# Side-chain replacements in a minibinder against the Spo0A C-terminal domain

The target is a sporulation initiation factor Spo0A C-terminal domain-containing protein from Eubacteriales, possibly one domain of it: MVDPTVENKLRSLGLMGNYQGYHCLVYSVHLIQADDTYLDMATKRLYPEVARFFGMNPGAVDSAMRTAISLCCTRCQAQVSQMCEGKARPTVTEFLHGLVKQLAE

The starting design is a 63-residue minibinder: SNADKSPAERLEQFKQIVIKMAKDFSSPKVYERTVQEFEEKKPKTVDELIAIFQKHLKASEAE

Here is the predicted structure of the unmutated complex.
């Protein structure tokens, strides 16, 4: 089985490329896969880097990702919970951790 | 470990990330201009890669 891309995984959770947070989440996964300290230092490294890449404020990045995750929770709650250690409403970092872990499996 | 890549390998990995994002996030014109400038200038830092992408993205928005 070819490993799924982050794009395919997000689509399976009900999130598509027409949402601002979709692109932020995709880029975040790529950053974390290259250097997992982005996840450990989300406020200091991840959000500023994503904000810089998209020309956004870090607060706008946080808001966009939270909105996208909420949509995933609404559309595919069981899958999100299973990916995120049983949490019904994961934080951004919990969601990203679950995504990265699942893509590594 | 494959996770302990050299600085040049890390830069190349990041360049491919930026190219993929330019293709998926932005217009074909931004993608093409970004890739072309990467080939011409051969940027040596992640900051340069992002600045090139953002320059073309902003220019496209003004058109």
């Amino acid at each position: 089985m070819v490993d799924p891309t982050v794009e395919n995984k997000l689509r399976s959770l009900g999130l598509m490329g027409n949402y601002q947070g979709y692109h932020c989440l995709v880029y975040s996964v790529h950053l974390i896969q290259a250097d997992d300290t982005y996840l450990d230092m989300a406020t200091k490294r991840l959000y500023p880097e994503v904000a810089r890449f998209f020309g956004m404020n870090p607060g706008a990045v946080d808001s966009a990702m939270r909105t996208a995750i909420s949509l995933c929770c609404t559309r595919c709650q069981a899958q999100v919970s299973q990916m995120c250690e049983g949490k019904a409403r994961p934080t951004v970092t919990e969601f990203l951790h679950g995504l990265v872990k699942q893509l590594a499996e | 470990s494959n996770a302990d890549k050299s600085p040049a390998e890390r830069l190349e990995q990041f360049k491919q990330i930026v190219i993929k994002m330019a293709k998926d996030f932005s217009s074909p014109k931004v993608y093409e201009r970004t890739v072309q400038e990467f080939e011409e200038k051969k940027p040596k830092t992640v900051d340069e890669l992002i600045a090139i992408f953002q320059k073309h993205l902003k220019a496209s928005e003004a058109e």

The target site is almost entirely helical. It offers aromatic and aliphatic side chains (Tyr22, Val26, Tyr27, Leu31, Ala34, Tyr38, Phe53, Phe54), polar ones (His23, His30, Gln33) and charged ones (Glu7, Glu49, Arg52). The binder faces it with helices 1 and 3, and starts with a Phe53 of its own.

Structures and outcomes alike are computed rather than measured, with each change in binding reflecting how a structure prediction model rates the interface. Each candidate is made from and compared with the baseline, the best design so far.

1. Q: Binder Asp47, on helix 3, forms a salt bridge with target Arg52. In which direction does glutamate in place of Asp47 push predicted binding?

A: Nowhere; it stays about level, and the baseline stands. Glu47 makes the same salt bridge, which suggests that either length of acidic side chain serves.

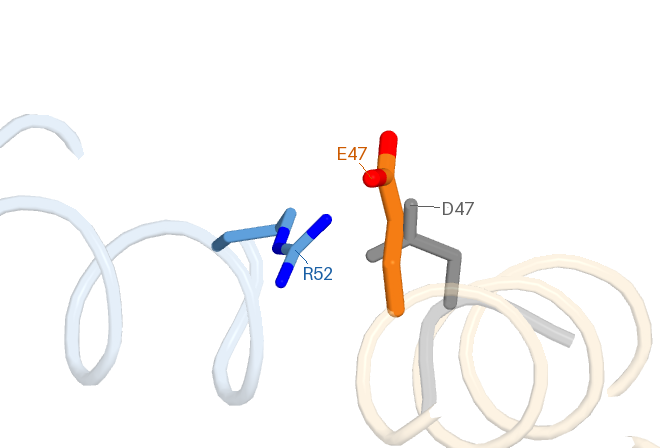
Glutamate in place of Asp47 beside target Arg52, with the old side chain gray, the new one orange and the target residue blue. In every panel, a dashed line is a polar contact in that particular model; the discussion ignores those that don't recur across predictions.

2. Q: On binder helix 1, Val18 rests against target Phe53, and Asp24 lies near the like-charged target Glu7. Would a candidate with isoleucine in place of Val18 and leucine in place of Asp24 be predicted to bind more weakly than the baseline, or more strongly?

A: More strongly, most likely, and it becomes the baseline. Ile18 keeps the Phe53 contact, and Leu24 lies against Glu7. Binder Phe14 gains target Tyr38, while binder Phe25 trades target Phe54 for Tyr22 and Val26. Relief of charge repulsion is a plausible cause, but the larger side chain at 18 may also contribute.

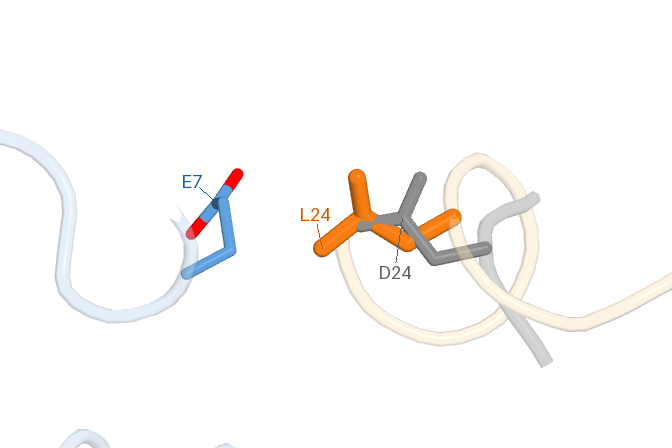
Leucine in place of Asp24, with target Glu7.

3. Q: Binder Phe25 now touches target Tyr22, His23 and Val26, while binder Phe53 meets target Phe53. Going by the prediction, would I regret ordering methionine in place of Phe25 and tyrosine in place of binder Phe53?

A: No, predicted binding improves greatly, and both replacements carry forward. Met25 contacts target His23, Phe53 and Phe54, and Tyr53 stays on target Phe53. Binder Leu24 adds target His23 and Val26, though binder Phe14 loses Tyr38. Flexible methionine may fit this aromatic patch better than a rigid phenyl ring, but its share cannot be separated from the tyrosine's.

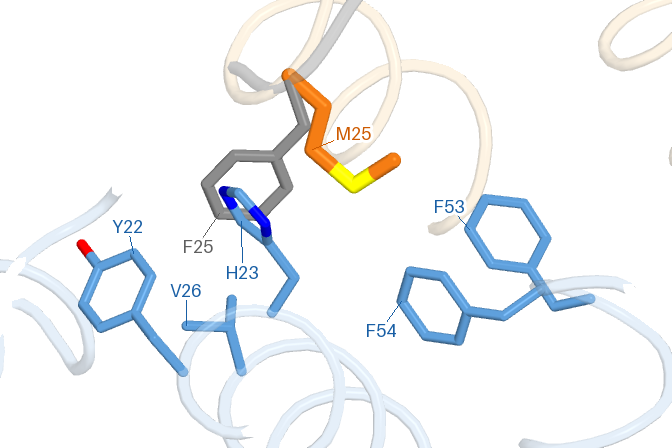
Methionine in place of Phe25, with target Tyr22, His23, Val26, Phe53 and Phe54.

4. Q: Binder Phe14 leans on target Leu31 and Glu49, and binder Leu24 on target Glu7, His23 and Val26. In which direction do leucine in place of Phe14 and phenylalanine in place of Leu24 push modelled binding?

A: Downward, so neither is kept. Leu14 only grazes target Tyr27, Leu31 and Glu49, and Phe24 exchanges Val26 for Tyr22. Shorter reach at 14, extra bulk at 24, or both could be responsible.

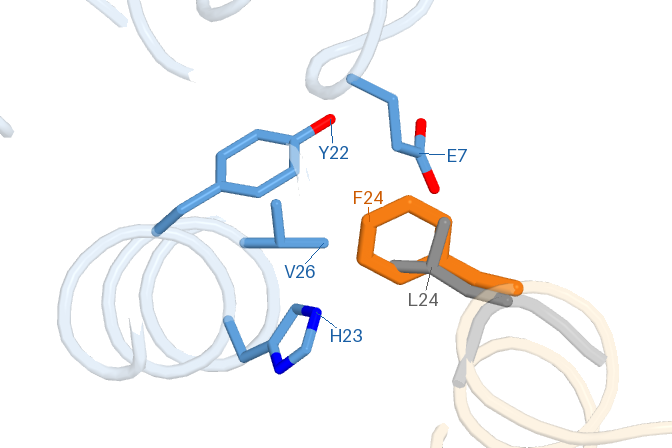
Phenylalanine in place of Leu24, with target Glu7, Tyr22, His23 and Val26.

5. Q: On helix 1, binder Gln13 brushes target Ala34, and binder Ile17 sits against target Tyr27, His30 and Leu31. With aspartate in place of Gln13 and lysine in place of Ile17, is binding expected to be weaker or stronger?

A: Much weaker, most likely, and the baseline stays. Asp13 has no steady contact, while Lys17 keeps only His30 of the three and hydrogen-bonds to target Gln33. The binder shifts, bringing its Ser1 and Asn2 onto the target as its Phe14, Met21 and Leu24 lose contacts. Putting a charge on a largely nonpolar patch is a likely cost, although Asp13 may share the blame.

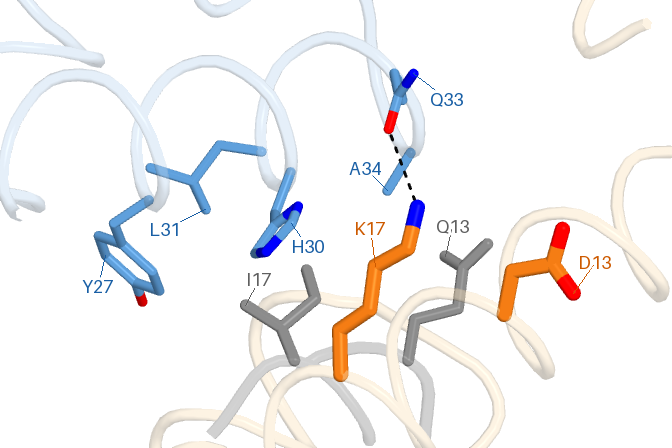
Lysine in place of Ile17 and aspartate in place of Gln13, with target Tyr27, His30, Leu31, Gln33 and Ala34.

6. Q: Binder Leu57, on helix 3, has no lasting contact with the target. Is lysine in place of Leu57 something I'd regret ordering?

A: Not really; predicted binding is about the same, and the baseline stays. Lys57 finds no partner either, which probably explains why the charge is tolerated.

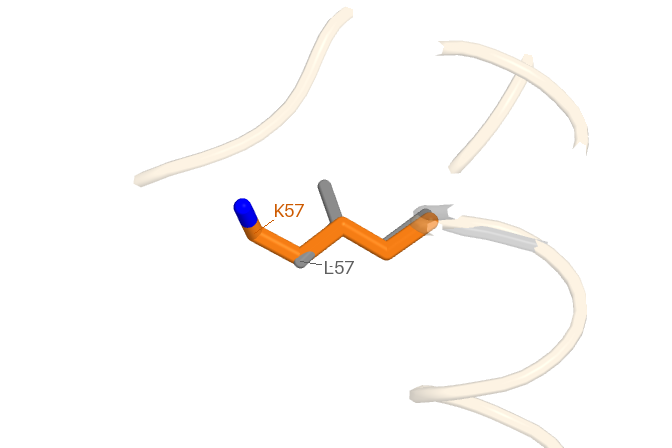
Lysine in place of Leu57, with no target residue near enough to draw.

7. Q: Binder Met21, on helix 1, nestles against target Val26, Tyr27 and Phe53, while binder Gln13 skims target Ala34. Which way do aspartate in place of Gln13 and arginine in place of Met21 move computed binding?

A: Sharply downward, and both are dropped. The binder adopts a different pose, with Asp13 lacking a steady partner and Arg21 touching target Phe53 and hydrogen-bonding to its backbone. The nonpolar surface around position 21 probably accommodates a charge poorly, though Asp13 again prevents a clean attribution.

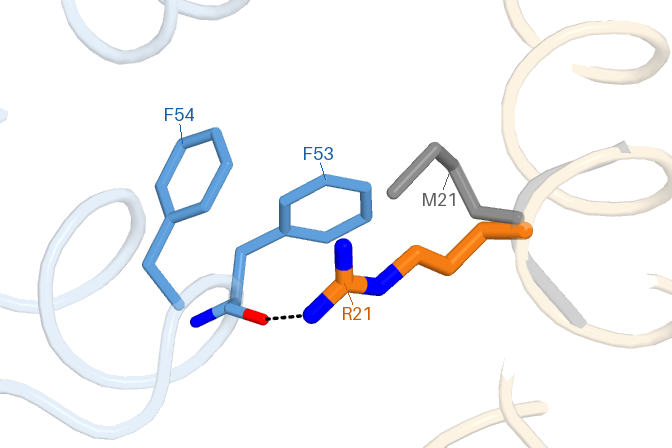
Arginine in place of Met21, with the old binder laid onto the new pose beside target Phe53 and Phe54.

8. Q: Binder Phe14 contacts target Leu31 and Glu49. Would arginine in place of Phe14 give weaker predicted binding than the baseline, or stronger?

A: Stronger, most likely, and this is the new baseline. Arg14 preserves both contacts and adds a salt bridge to Glu49 and a hydrogen bond to target Tyr38. Its long stem seems to stand in for the ring, while the polar bonds at its tip apparently outweigh the nearby positive charge of target Arg52.

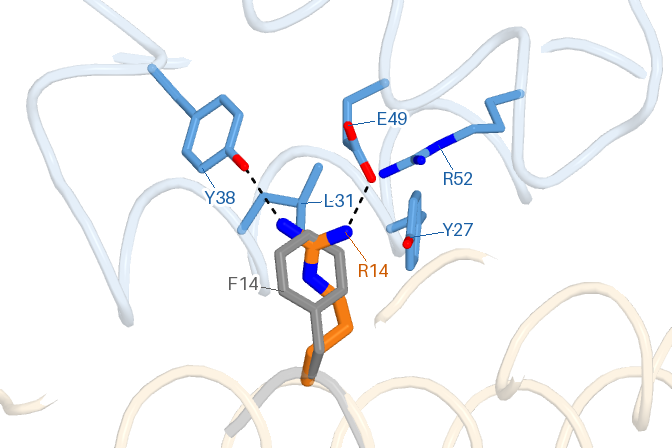
Arginine in place of Phe14, with target Tyr27, Leu31, Tyr38, Glu49 and Arg52.

9. Q: Binder Ile17 fits against target Tyr27, His30 and Leu31. Would I regret ordering tyrosine in place of Ile17?

A: Probably; predicted binding gets far worse, so Ile17 stays. The model cannot place the binder with confidence, leaving no new contacts to interpret. A reasonable inference is that the large, polar-tipped ring does not fit a space suited to isoleucine.

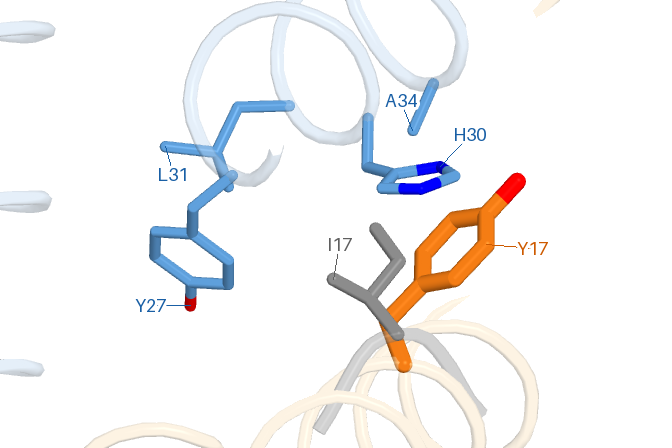
Tyrosine in place of Ile17, with target Tyr27, His30, Leu31 and Ala34.

10. Q: Binder Arg14 engages target Leu31, Tyr38 and Glu49, and binder Met21 now spans target His23, Val26, Tyr27 and Phe53. In which direction do glutamate in place of Arg14 and leucine in place of Met21 push predicted binding?

A: Far downward, and neither is kept. No reliable pose emerges. Glu14 could repel Glu49, and branched leucine might fit less well than methionine, but the pairing leaves their separate effects unknown.

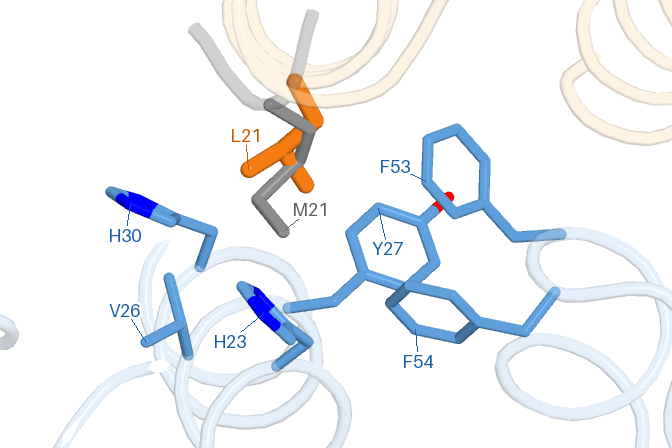
Leucine in place of Met21, with target His23, Val26, Tyr27, His30, Phe53 and Phe54.

11. Q: Binder Glu39, on helix 2, and Glu61, on helix 3, make no steady target contact. With lysine in place of Glu39 and leucine in place of Glu61, would modelled binding be weaker or stronger?

A: Probably neither; it is roughly equal, and the baseline holds. Both new side chains stay off the interface, where their chemistry presumably matters little.

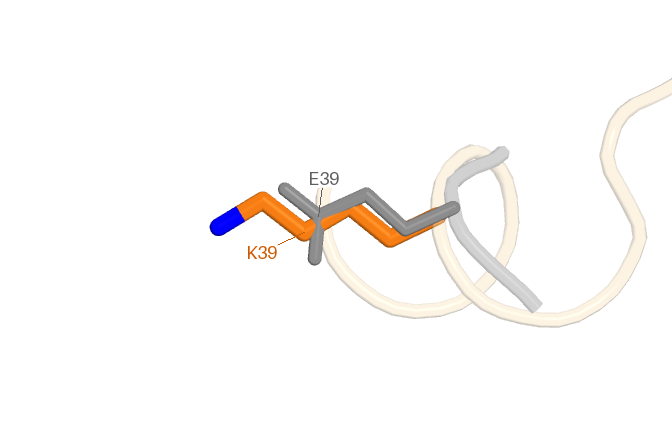
Lysine in place of Glu39, with no target residue close enough to show.

12. Q: Binder Met25 lies against target His23, Phe53 and Phe54. Is histidine in place of Met25 an order I'd regret?

A: Not really; computed binding is essentially unchanged, and Met25 remains. His25 hydrogen-bonds to target Glu7 and His23 and touches Tyr22, His23 and Val26. Binder Leu24 leaves its former partners for target Val2 and Pro4, and binder Lys23 also reaches Val2. The new contacts appear to offset the lost packing.

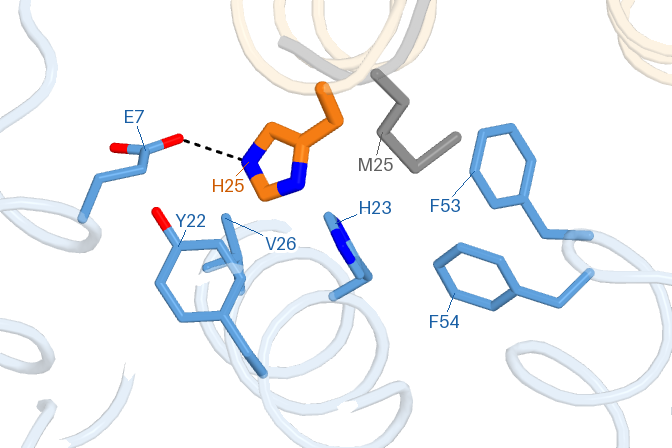
Histidine in place of Met25, with target Glu7, Tyr22, His23, Val26, Phe53 and Phe54.

13. Q: Lys5, in a binder loop, hydrogen-bonds to the backbone of target Ala34. Where does methionine in place of Lys5 push predicted binding?

A: Nowhere much, and the baseline stays. Met5 makes no lasting contact, while binder Gln13 settles against Ala34. The lost hydrogen bond may be worth little, or that packing may compensate.

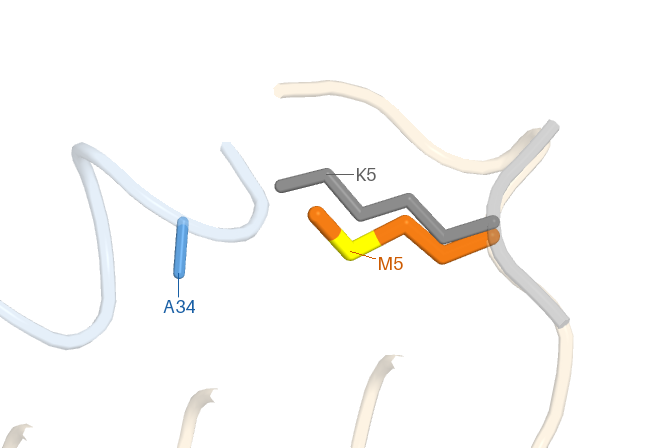
Methionine in place of Lys5, with target Ala34.

14. Q: Binder Gln54, on helix 3, hydrogen-bonds to the backbone of target Arg52 and Phe53. Is threonine in place of Gln54 expected to weaken binding or strengthen it?

A: Probably neither; the two are about equal, and Gln54 is retained. The shorter Thr54 has no steady target contact. The contacts do not explain why losing those bonds costs so little.

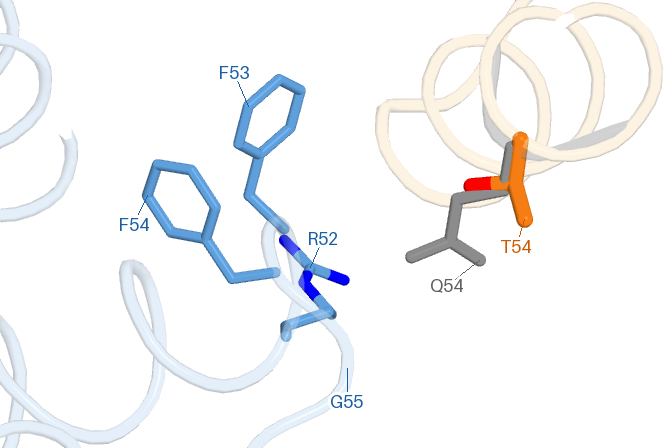
Threonine in place of Gln54, with target Arg52, Phe53, Phe54 and Gly55.

15. Q: Binder Ile17 covers target Tyr27, His30 and Leu31, and binder Leu24 meets target Glu7, His23 and Val26. Would I regret ordering glutamate in place of Ile17 and asparagine in place of Leu24?

A: Probably; predicted binding falls steeply, and both are discarded. The model finds no trustworthy arrangement of the complex. Loss of nonpolar packing is a likely cause, in line with the other candidates altered at 17, though neither replacement is isolated here.

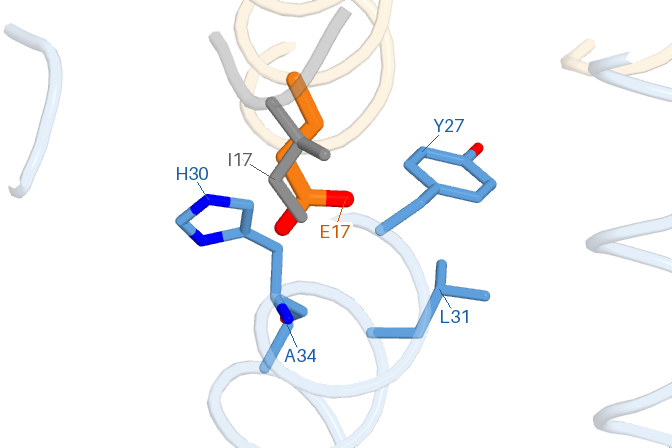
Glutamate in place of Ile17, with target Tyr27, His30, Leu31 and Ala34.

16. Q: Binder Gln13 makes glancing contact with target Ala34. In which direction does leucine in place of Gln13 push computed binding?

A: Nowhere; it stays about level, and the baseline is unchanged. Leu13 also just brushes Ala34, so the position seems too peripheral to reward a hydrophobic side chain.

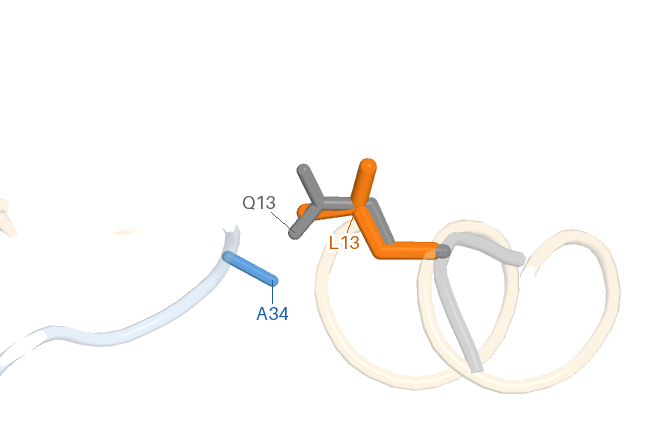
Leucine in place of Gln13, with target Ala34.

17. Q: On helix 1, binder Lys20 lightly touches target His30, and binder Met25 contacts target His23, Phe53 and Phe54. With leucine in place of Lys20 and histidine in place of Met25, would predicted binding be weaker or stronger?

A: Probably neither; it is roughly equal, and neither replacement is adopted. Leu20 rests on His30, and His25 again hydrogen-bonds to target Glu7 and His23 while touching Tyr22 and Val26. Binder Leu24 loses target Glu7, His23 and Val26, so gains and losses may cancel.

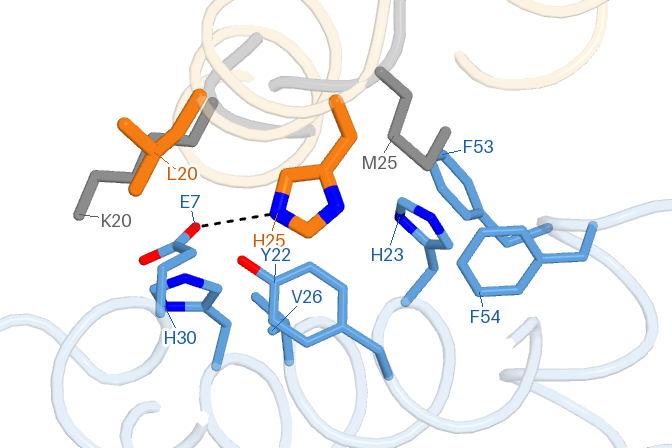
Histidine in place of Met25 and leucine in place of Lys20, with target Glu7, Tyr22, His23, Val26, His30, Phe53 and Phe54.

The best design overall is candidate 8: SNADKSPAERLEQRKQIIIKMAKLMSSPKVYERTVQEFEEKKPKTVDELIAIYQKHLKASEAE

It differs from the start by Arg14, Ile18, Leu24, Met25 and Tyr53. Its interface is modelled with confidence, and its predicted binding is far better than the starting design's.

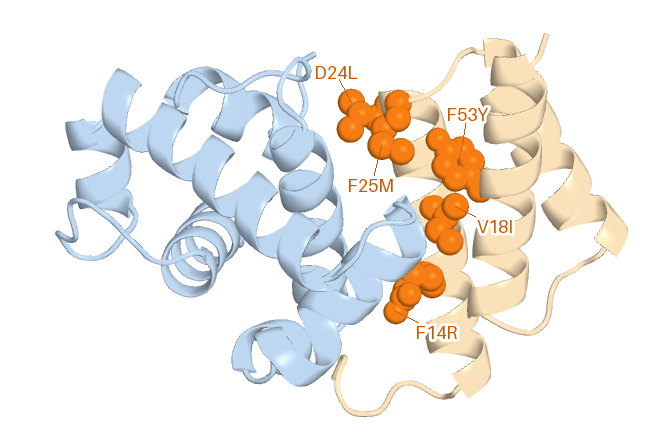
The whole final complex, with the target pale blue, the binder pale orange and the side chains that differ from the start as orange spheres.

The predictions favor a nonpolar face on binder helix 1. Ile17 covers target Tyr27, His30 and Leu31, while binder Ile18, Met21 and Met25 gather around target Phe53. Leucine is the favored residue at 24, beside target Glu7, although the evidence at 18, 21 and 24 comes only from paired replacements. Position 25 accepts histidine about as well as methionine.

Around this core, they favor complementary charges: arginine at binder position 14 for target Glu49 and Tyr38, and either acid at 47 for target Arg52. On helix 3, binder Ile50 and Tyr53 add packing against target Phe53. Binder positions 5, 20, 39, 54, 57 and 61 tolerate the replacements tried, as does 13 with leucine.

The clearest thing to avoid is tyrosine at binder position 17. Paired replacements also argue against a charge at 17 or 21, and more tentatively against aspartate at 13, leucine or glutamate at 14, leucine at 21, and aspartate, asparagine or phenylalanine at 24.